Designing a minibinder against a DUF302 domain-containing protein

Picture a tryptophan on a loop, its broad ring available for packing and its ring nitrogen able to donate a hydrogen bond. It borders a stretch of strands on our target, a DUF302 domain-containing protein from Polyangiaceae.

Here is the target: MKEHNRHRLALIDARFGRSNSDSSDAEAFEAAFFRVCDEVIRPVMEDVAAELGKLGHSPRIETGKLLHEDEWISPTISLRLGMRGRGEDSGYAAFGVLRWGAQPEVLAWLLVPPTPFDLYRYAHPNDIQADNVEQLLVDAVEHIFAHC

And here is our 93-residue starting minibinder: SYERTLEILRERGVWDNLEDMRRRLRALYDSGKLPEEDFEKLMEGLENLEDLVLEMVEEGADEDPEELASDVRYYFMMRYAGFYYISKEYAAR

A model of the two together, with the target as the first chain:
Amino acid sequence: MKEHNRHRLALIDARFGRSNSDSSDAEAFEAAFFRVCDEVIRPVMEDVAAELGKLGHSPRIETGKLLHEDEWISPTISLRLGMRGRGEDSGYAAFGVLRWGAQPEVLAWLLVPPTPFDLYRYAHPNDIQADNVEQLLVDAVEHIFAHC
Amino acid sequence: SYERTLEILRERGVWDNLEDMRRRLRALYDSGKLPEEDFEKLMEGLENLEDLVLEMVEEGADEDPEELASDVRYYFMMRYAGFYYISKEYAAR
Repeated sequence: MKEHNRHRLALIDARFGRSNSDSSDAEAFEAAFFRVCDEVIRPVMEDVAAELGKLGHSPRIETGKLLHEDEWISPTISLRLGMRGRGEDSGYAAFGVLRWGAQPEVLAWLLVPPTPFDLYRYAHPNDIQADNVEQLLVDAVEHIFAHC
Repeated sequence: SYERTLEILRERGVWDNLEDMRRRLRALYDSGKLPEEDFEKLMEGLENLEDLVLEMVEEGADEDPEELASDVRYYFMMRYAGFYYISKEYAAR
């Protein structure tokens, strides 16, 4: 690494750095979200996607982490629905970490174009249970089908 | 083409959503529910989101317009959801 860039990274940290407790808490929350995604959310999304695939639809599971200063919900995991006969832009159900207030929280929401709907809020990723995720996804599919 | 993709995105409400959110944020600011610093941050964020949409359409100009519009709209809505949720929290105050 060039010495100039090391110096720049140090200045960036000094300008934007916070107390260690704030940074550590945010990192722990995010790590818990990724763990719950792997252990709870994604497995249920895969089951729902498999059933939708059997019916001829085109579900996709997508993950994202945005690194821009105006990213209020990041990271995310979503089940993006491509309904048979309508293509991939039918709607989606998503989970993501909201980072606007003093403490992060997890949102679950549904897009039935053009308007998002709030489904649930979780104070911590560990509050997310497989039964809740399955019900949310089935309800989301029902809403998307009804608006198509 | 660039023009066709923009037309599809317009028909699917991207600019309607942006205008609705600008209007919602202005109303919250004018009523005193949204602090000036947060208002300016959110409004700048919407401008950056619109620029991102235009960049994605330009970069994909050679792609099928329906497929590109679907992907661009997906990324738009994922970011838009944050503005939507934040505006609802301030409105409830």

That tryptophan is target Trp72. With target Trp100, it meets binder helices 3 and 4, and helix 4 also lies across the strands. Each design modifies the parent sequence, meaning the best one so far. All structures and binding effects here are predictions, and experiments might tell a different story.

Design 1. We begin with p.Gly45Asp/p.Tyr84Glu, and computed binding goes down. On binder helix 3, Asp45 gains a hydrogen bond to target Trp72, but binder Leu42 comes off that ring. On helix 4, Glu84 loses the tyrosine's faint contact with target Pro116. The new bond may not repay the lost packing.

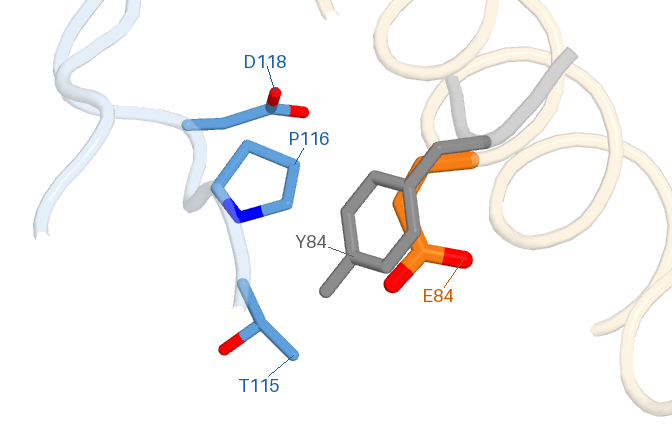
Binder p.Tyr84Glu, with the old side chain gray, the new one orange, and target Thr115, Pro116 and Asp118 blue. In every panel, a dashed line is a polar contact in that particular model; some don't hold up in repeat predictions, and the text doesn't count them.

Design 2. With p.Asp71Tyr/p.Met77Tyr, the modelled interaction gets weaker. On helix 4, binder Asp71 forms salt bridges with target Arg60 and Arg80, whereas tyrosine hydrogen-bonds to Arg60 and leans on target Met1 and Arg6. Binder Tyr77 still meets target Tyr92 and Leu111, without the backbone hydrogen bond to Tyr92. Removing a negative charge beside arginines plausibly contributes.

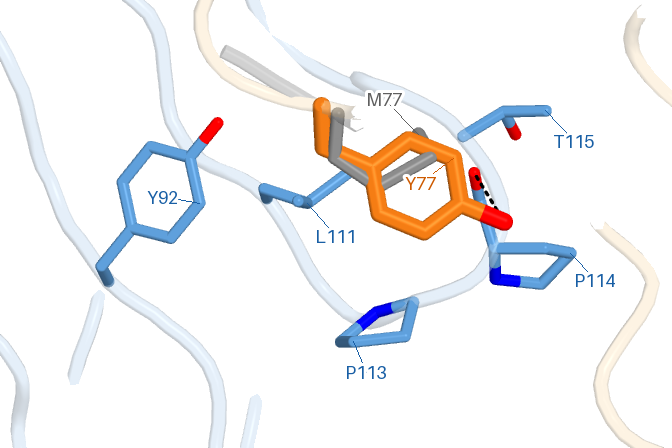
Binder p.Met77Tyr near target Tyr92 and Leu111, with the old binder laid onto the new pose.

Design 3. The substitutions p.Asp38Glu/p.Arg73Glu/p.Phe83Met/p.Lys88Gly send computed binding down. Binder positions 38 and 83 keep their tryptophan contacts, and 88 stays uninvolved. However, target Asp89 loses its salt bridges to binder Arg73, on helix 4, and Arg12, on helix 1. An acid at 73 may be unwelcome beside that aspartate.

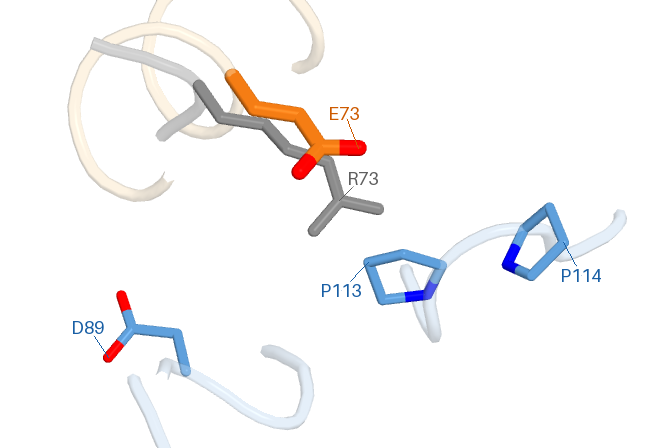
Binder p.Arg73Glu with target Asp89, Pro113 and Pro114.

Design 4. Next, p.Lys41Asn/p.Leu49Ala leaves computed binding about the same. On helix 3, binder Lys41 rests against target Trp100, while asparagine only grazes target Trp72. Binder position 49 makes no lasting contact either way. The lysine's packing seems dispensable, though we keep the parent sequence.

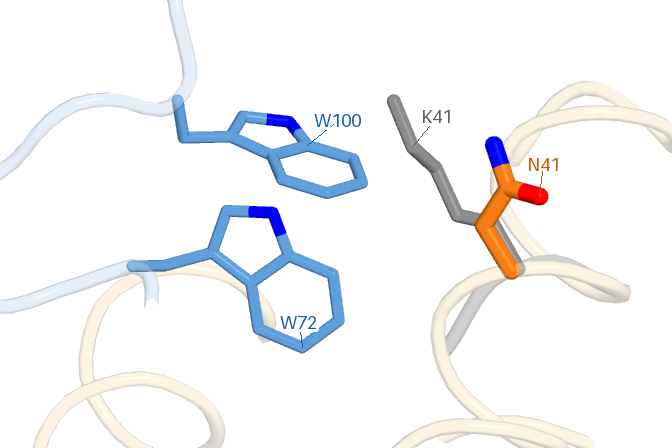
Binder p.Lys41Asn with target Trp72 and Trp100.

Design 5. Under p.Arg12Gly/p.Lys41Glu/p.Tyr74His/p.Ser87Tyr, the modelled interaction weakens. The binder shifts, and its Glu41 pairs with target Arg15 and Arg18, while its Gly12 cannot bridge to target Asp89. On helix 4, binder His74 keeps the hydrogen bond to target Ser78 but loses target Glu62. The smaller ring and the missing bridge are both possible causes.

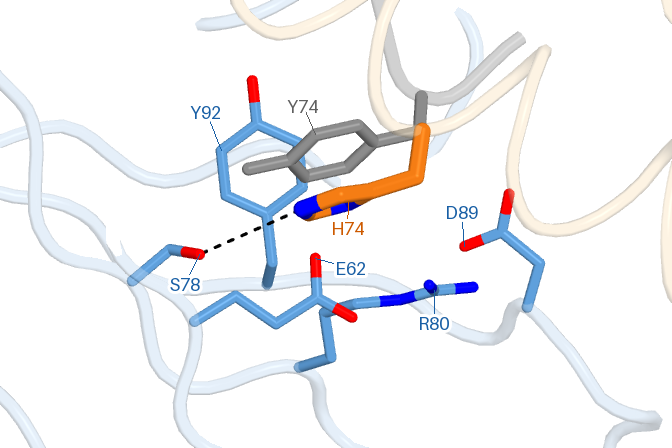
Binder p.Tyr74His with target Glu62, Ser78, Arg80 and Tyr92.

Design 6. Take p.Lys41Ser/p.Leu42Phe/p.Tyr80Leu/p.Glu89Lys, and computed binding drops. Binder Leu42 spans target Trp72 and Trp100, but phenylalanine reaches only Trp72, and binder positions 38 and 41 also let go of Trp100. Late in helix 4, reversing the charge at 89 removes a salt bridge to target Arg121. Either loss could matter.

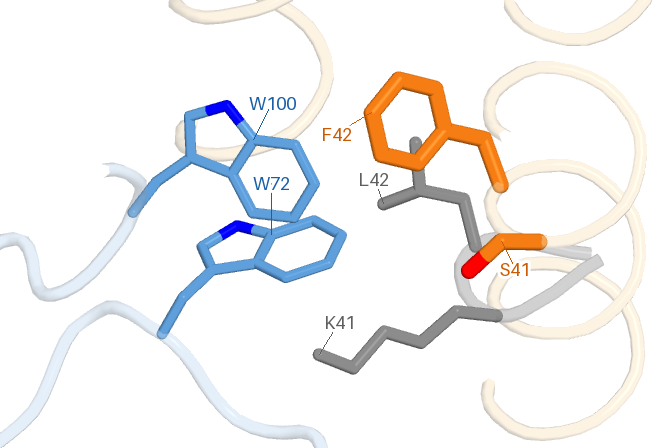
Binder p.Lys41Ser/p.Leu42Phe beside target Trp72 and Trp100.

Design 7. The pair p.Lys41Arg/p.Tyr74Asn makes the modelled interaction weaker. Binder Arg41 adds contact with target Trp72, so suspicion falls on binder position 74. Its tyrosine lies against target Glu62, Arg80 and Tyr92 and hydrogen-bonds to Ser78, while asparagine retains only Tyr92. A short amide probably cannot cover the surface that a ring does.

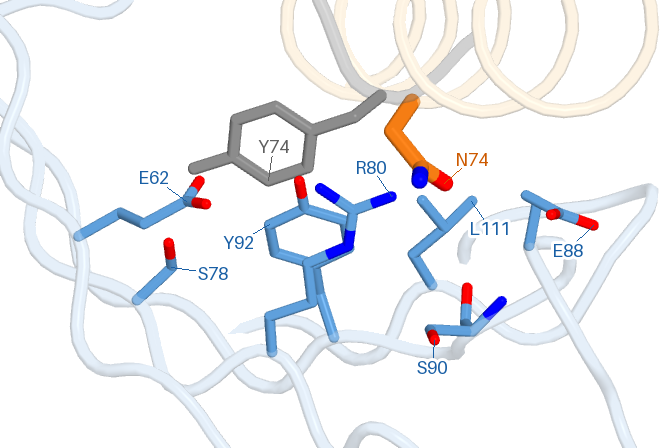
Binder p.Tyr74Asn among target Glu62, Ser78, Arg80 and Tyr92.

Design 8. With p.Leu42Lys/p.Phe83Leu, computed binding falls. Binder Leu83 still touches target Trp72, but binder Lys42 abandons both tryptophans for a salt bridge with target Glu71. Binder Tyr90 also loses its hydrogen bond to target Trp100. A charge pair appears to be a poor exchange for nonpolar packing here.

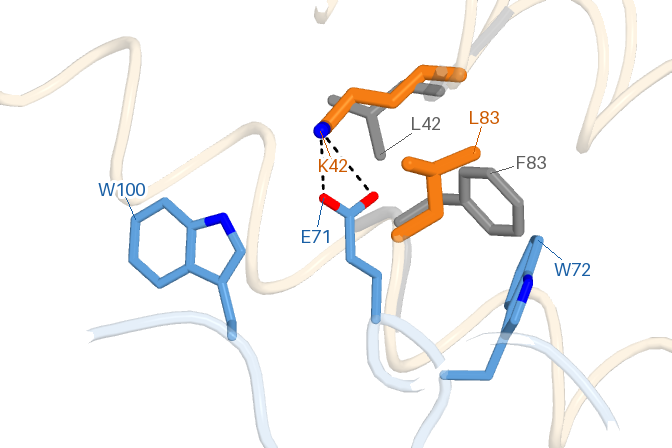
Binder p.Leu42Lys/p.Phe83Leu with target Glu71, Trp72 and Trp100.

Design 9. After p.Met77Gln/p.Met78Gln/p.Phe83Met/p.Lys88Leu, the modelled interaction is essentially unchanged. Facing the strands, binder Gln77 stays against target Tyr92 and Leu111. Binder Gln78 keeps target Trp109 but gives up Thr76, Tyr92 and Ala94. Glutamine resembles methionine in length, although the contacts don't explain why these losses cost so little. The parent sequence stays.

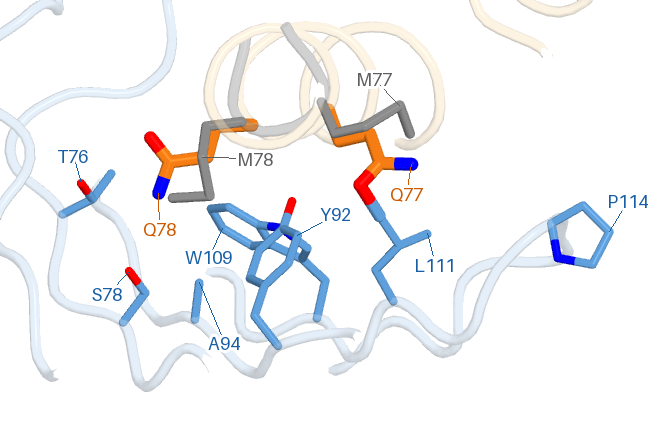
Binder p.Met77Gln/p.Met78Gln with target Thr76, Tyr92, Ala94, Trp109 and Leu111.

Design 10. For p.Tyr74Asn/p.Arg79Leu/p.Ala81Leu/p.Glu89Leu, computed binding goes down sharply. The binder moves, its Asn74 holds no stable contact, and its salt bridges to target Arg60, Arg80 and Arg121 disappear. Binder Leu79 switches from target Leu66 to Glu71, and binder Leu81 adds target Pro116 to the alanine's contact with Trp109. Bulk at 81 might displace helix 4, but we cannot separate that from losing the ring at 74.

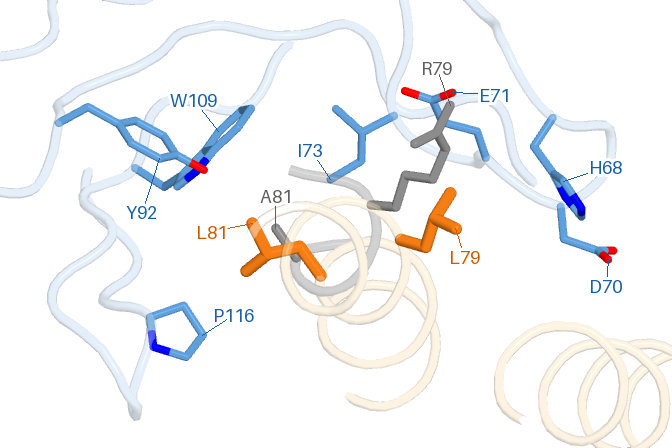
Binder p.Arg79Leu/p.Ala81Leu with target Glu71, Trp109 and Pro116.

Design 11. With p.Leu42Tyr/p.Tyr85His, the modelled interaction gets much weaker. Binder Tyr42 hydrogen-bonds to target Trp100 instead of packing there, and binder Tyr90 loses its own bond to that ring. On helix 4, binder His85 keeps target Leu98 but loses Leu107. Both substitutions add polarity where the target seems to prefer a hydrophobic partner.

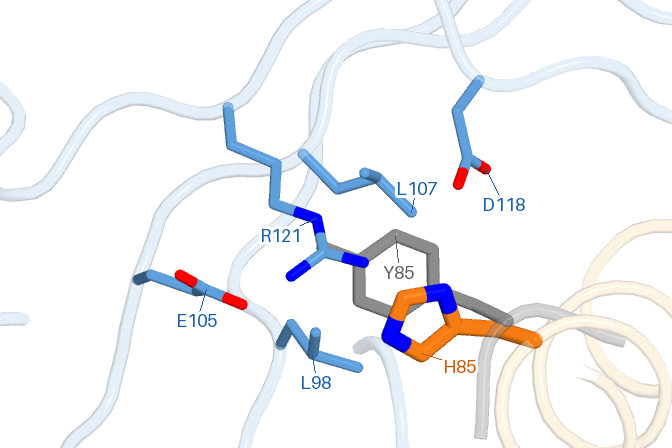
Binder p.Tyr85His near target Leu98, Glu105 and Leu107.

Design 12. For p.Tyr74Phe/p.Phe83Tyr/p.Tyr85Phe/p.Glu89Asp, computed binding goes up. Binder Phe74 keeps the ring's packing without the bond to target Ser78. Binder Tyr83 stays against target Trp72 and adds hydrogen bonds to it and to the target Asp70 backbone. Binder Phe85 leaves target Leu98 to settle among Leu107, Trp109, Pro116, Phe117 and Asp118. Binder Asp89 still pairs with target Arg121, despite the like charge of target Glu105 nearby. A hydroxyl seems useful at the loop and unnecessary on the strands, though no substitution is isolated. All four enter the parent sequence.

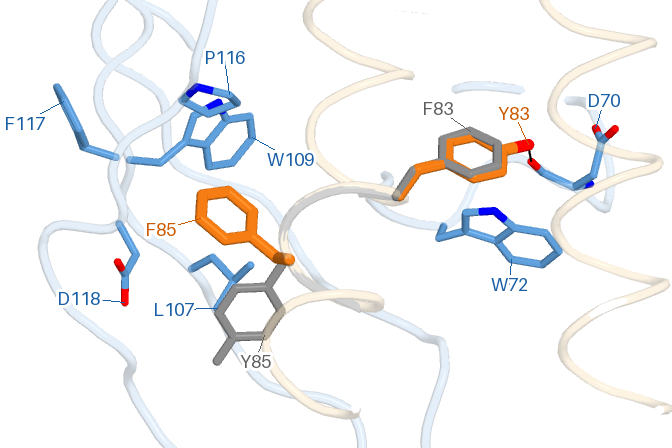
Binder p.Phe83Tyr/p.Tyr85Phe with target Asp70, Trp72, Leu107, Trp109 and Phe117.

Design 13. Adding p.Glu37Asp/p.Arg73Tyr makes the modelled interaction stronger. Binder position 37, on helix 3, has no persistent contact before or after. Binder Tyr73 keeps target Pro113 but gives up the salt bridge to target Asp89. Aromatic rings often sit well against proline, which may help, but no new contact explains the gain. Both substitutions carry forward.

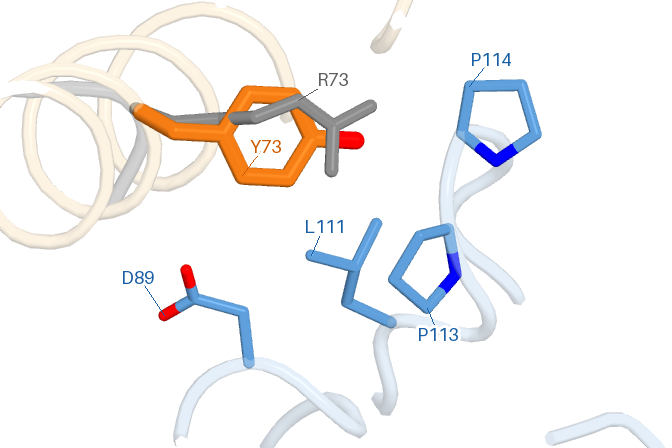
Binder p.Arg73Tyr with target Asp89, Pro113 and Pro114.

Design 14. Now p.Arg12His/p.Lys41Glu/p.Leu42Phe/p.Phe74Asn takes computed binding far down. Binder His12 replaces the salt bridge to target Asp89 with a hydrogen bond. Binder Glu41 loses target Trp100, although binder Phe42 touches both tryptophans this time. Binder Asn74 loses target Glu62, again suggesting that a ring belongs there, though the other substitutions may share the cost.

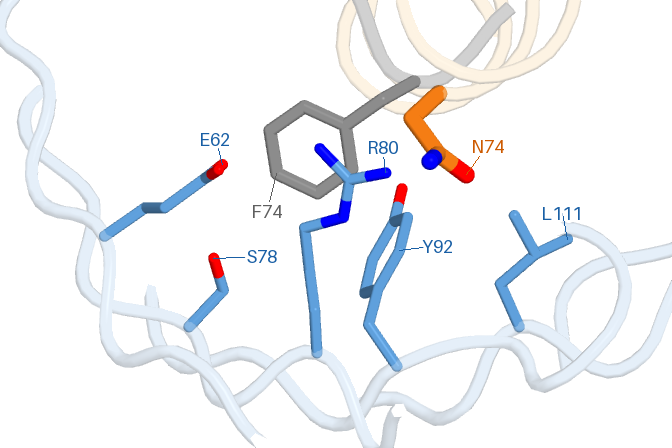
Binder p.Phe74Asn with target Glu62, Arg80 and Tyr92.

Design 15. Under p.Leu42Ile/p.Leu52Ile/p.Asp71Tyr/p.Ala81Glu, the modelled interaction becomes far weaker. The binder cannot be placed reliably, so we have no new contacts to read. In the parent sequence, Leu42 meets the target's loop tryptophans, Asp71 pairs with target Arg80, and Ala81 sits against target Trp109. Disturbing any of these could contribute.

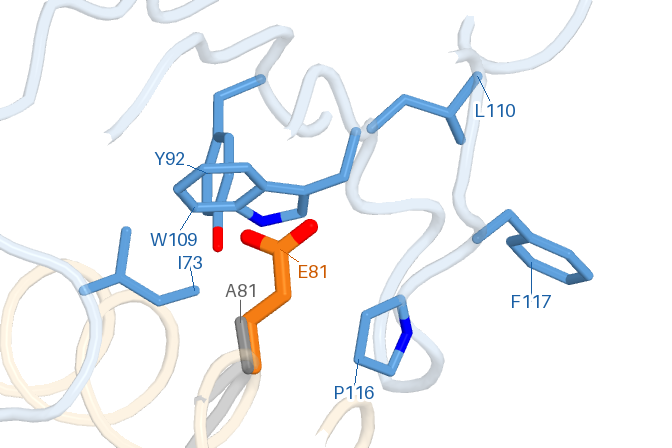
Binder p.Ala81Glu near target Ile73, Trp109 and Pro116, with the variant laid onto the earlier design's pose.

Design 16. With p.Arg12Lys/p.Ser70Glu/p.Ala81Glu/p.Phe85His, computed binding falls steeply. Yet binder Lys12 keeps the bridge to target Asp89, and binder Glu70 trades hydrogen bonds for a bridge to target Arg80. Binder His85 exchanges much of the phenylalanine's packing for hydrogen bonds to target Glu105 and Arg121, while binder Glu81 presses against target Ile73 and Trp109. Setting a charge on a nonpolar surface and losing ring packing may outweigh the polar gains.

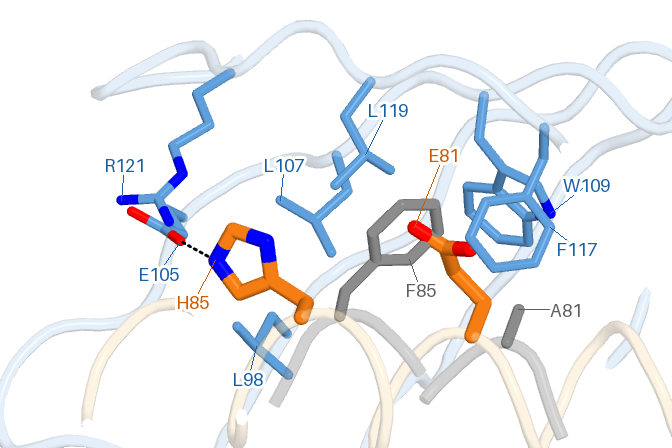
Binder p.Ala81Glu/p.Phe85His with target Glu105, Leu107, Trp109 and Arg121.

Design 17. The set p.Asp71Glu/p.Arg79Leu/p.Gly82Lys/p.Tyr83Arg weakens the modelled interaction greatly. The binder repositions, its Glu71 leaving target Arg80 and its Leu79 losing the arginine's bridge to target Glu71. Binder Arg83 keeps none of the tyrosine's loop contacts. Binder Gly82 only brushes target Trp72 and Ile73, whereas lysine reaches target Trp100 and may need more room than the original arrangement allows.

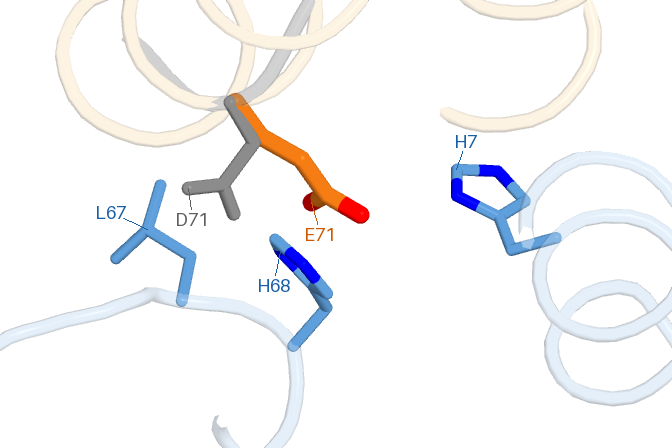
Binder p.Asp71Glu near target His7, Leu67 and His68, with the old binder laid onto the new pose.

The best overall is design 13, which carries p.Glu37Asp/p.Arg73Tyr/p.Tyr74Phe/p.Phe83Tyr/p.Tyr85Phe/p.Glu89Asp. Its computed binding is far above that of the start, and its interface is predicted with confidence.

Here is its sequence: SYERTLEILRERGVWDNLEDMRRRLRALYDSGKLPEDDFEKLMEGLENLEDLVLEMVEEGADEDPEELASDVYFYFMMRYAGYYFISKDYAAR

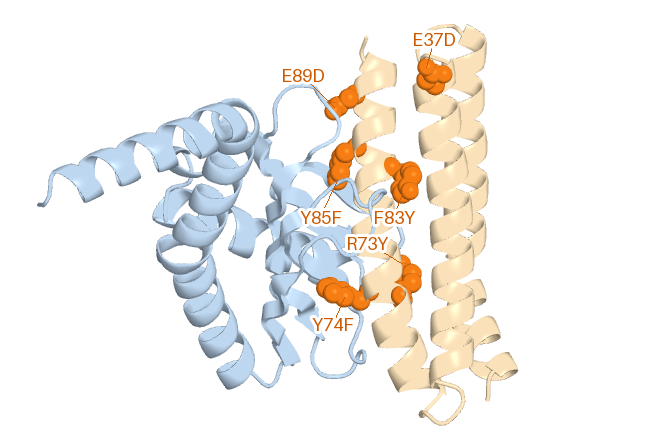
The final complex, with the target pale blue, the binder pale orange, and side chains that differ from the start as orange spheres.

So what does this target want? Our substitutions come in groups, so each preference is an inference. The predictions favor an aromatic face on binder helix 4: Phe74 against target Glu62, Arg80 and Tyr92, Phe85 by target Leu107 and Trp109, Tyr73 on target Pro113, and Tyr83 bonding to target Asp70 and Trp72. They favor binder Leu42 against both loop tryptophans, Tyr90 at target Trp100, and small side chains at binder 81 and 82. Around these, binder Arg12, Asp71 and Asp89 complement target Asp89, Arg80 and Arg121, respectively.

The predictions tolerate asparagine at binder position 41 and glutamine at 77 and 78. They disfavor designs that put smaller polar residues at 74 or 85, add bulk or charge at 81 or 82, or replace Leu42 or Asp71, even when a new salt bridge or hydrogen bond comes in return.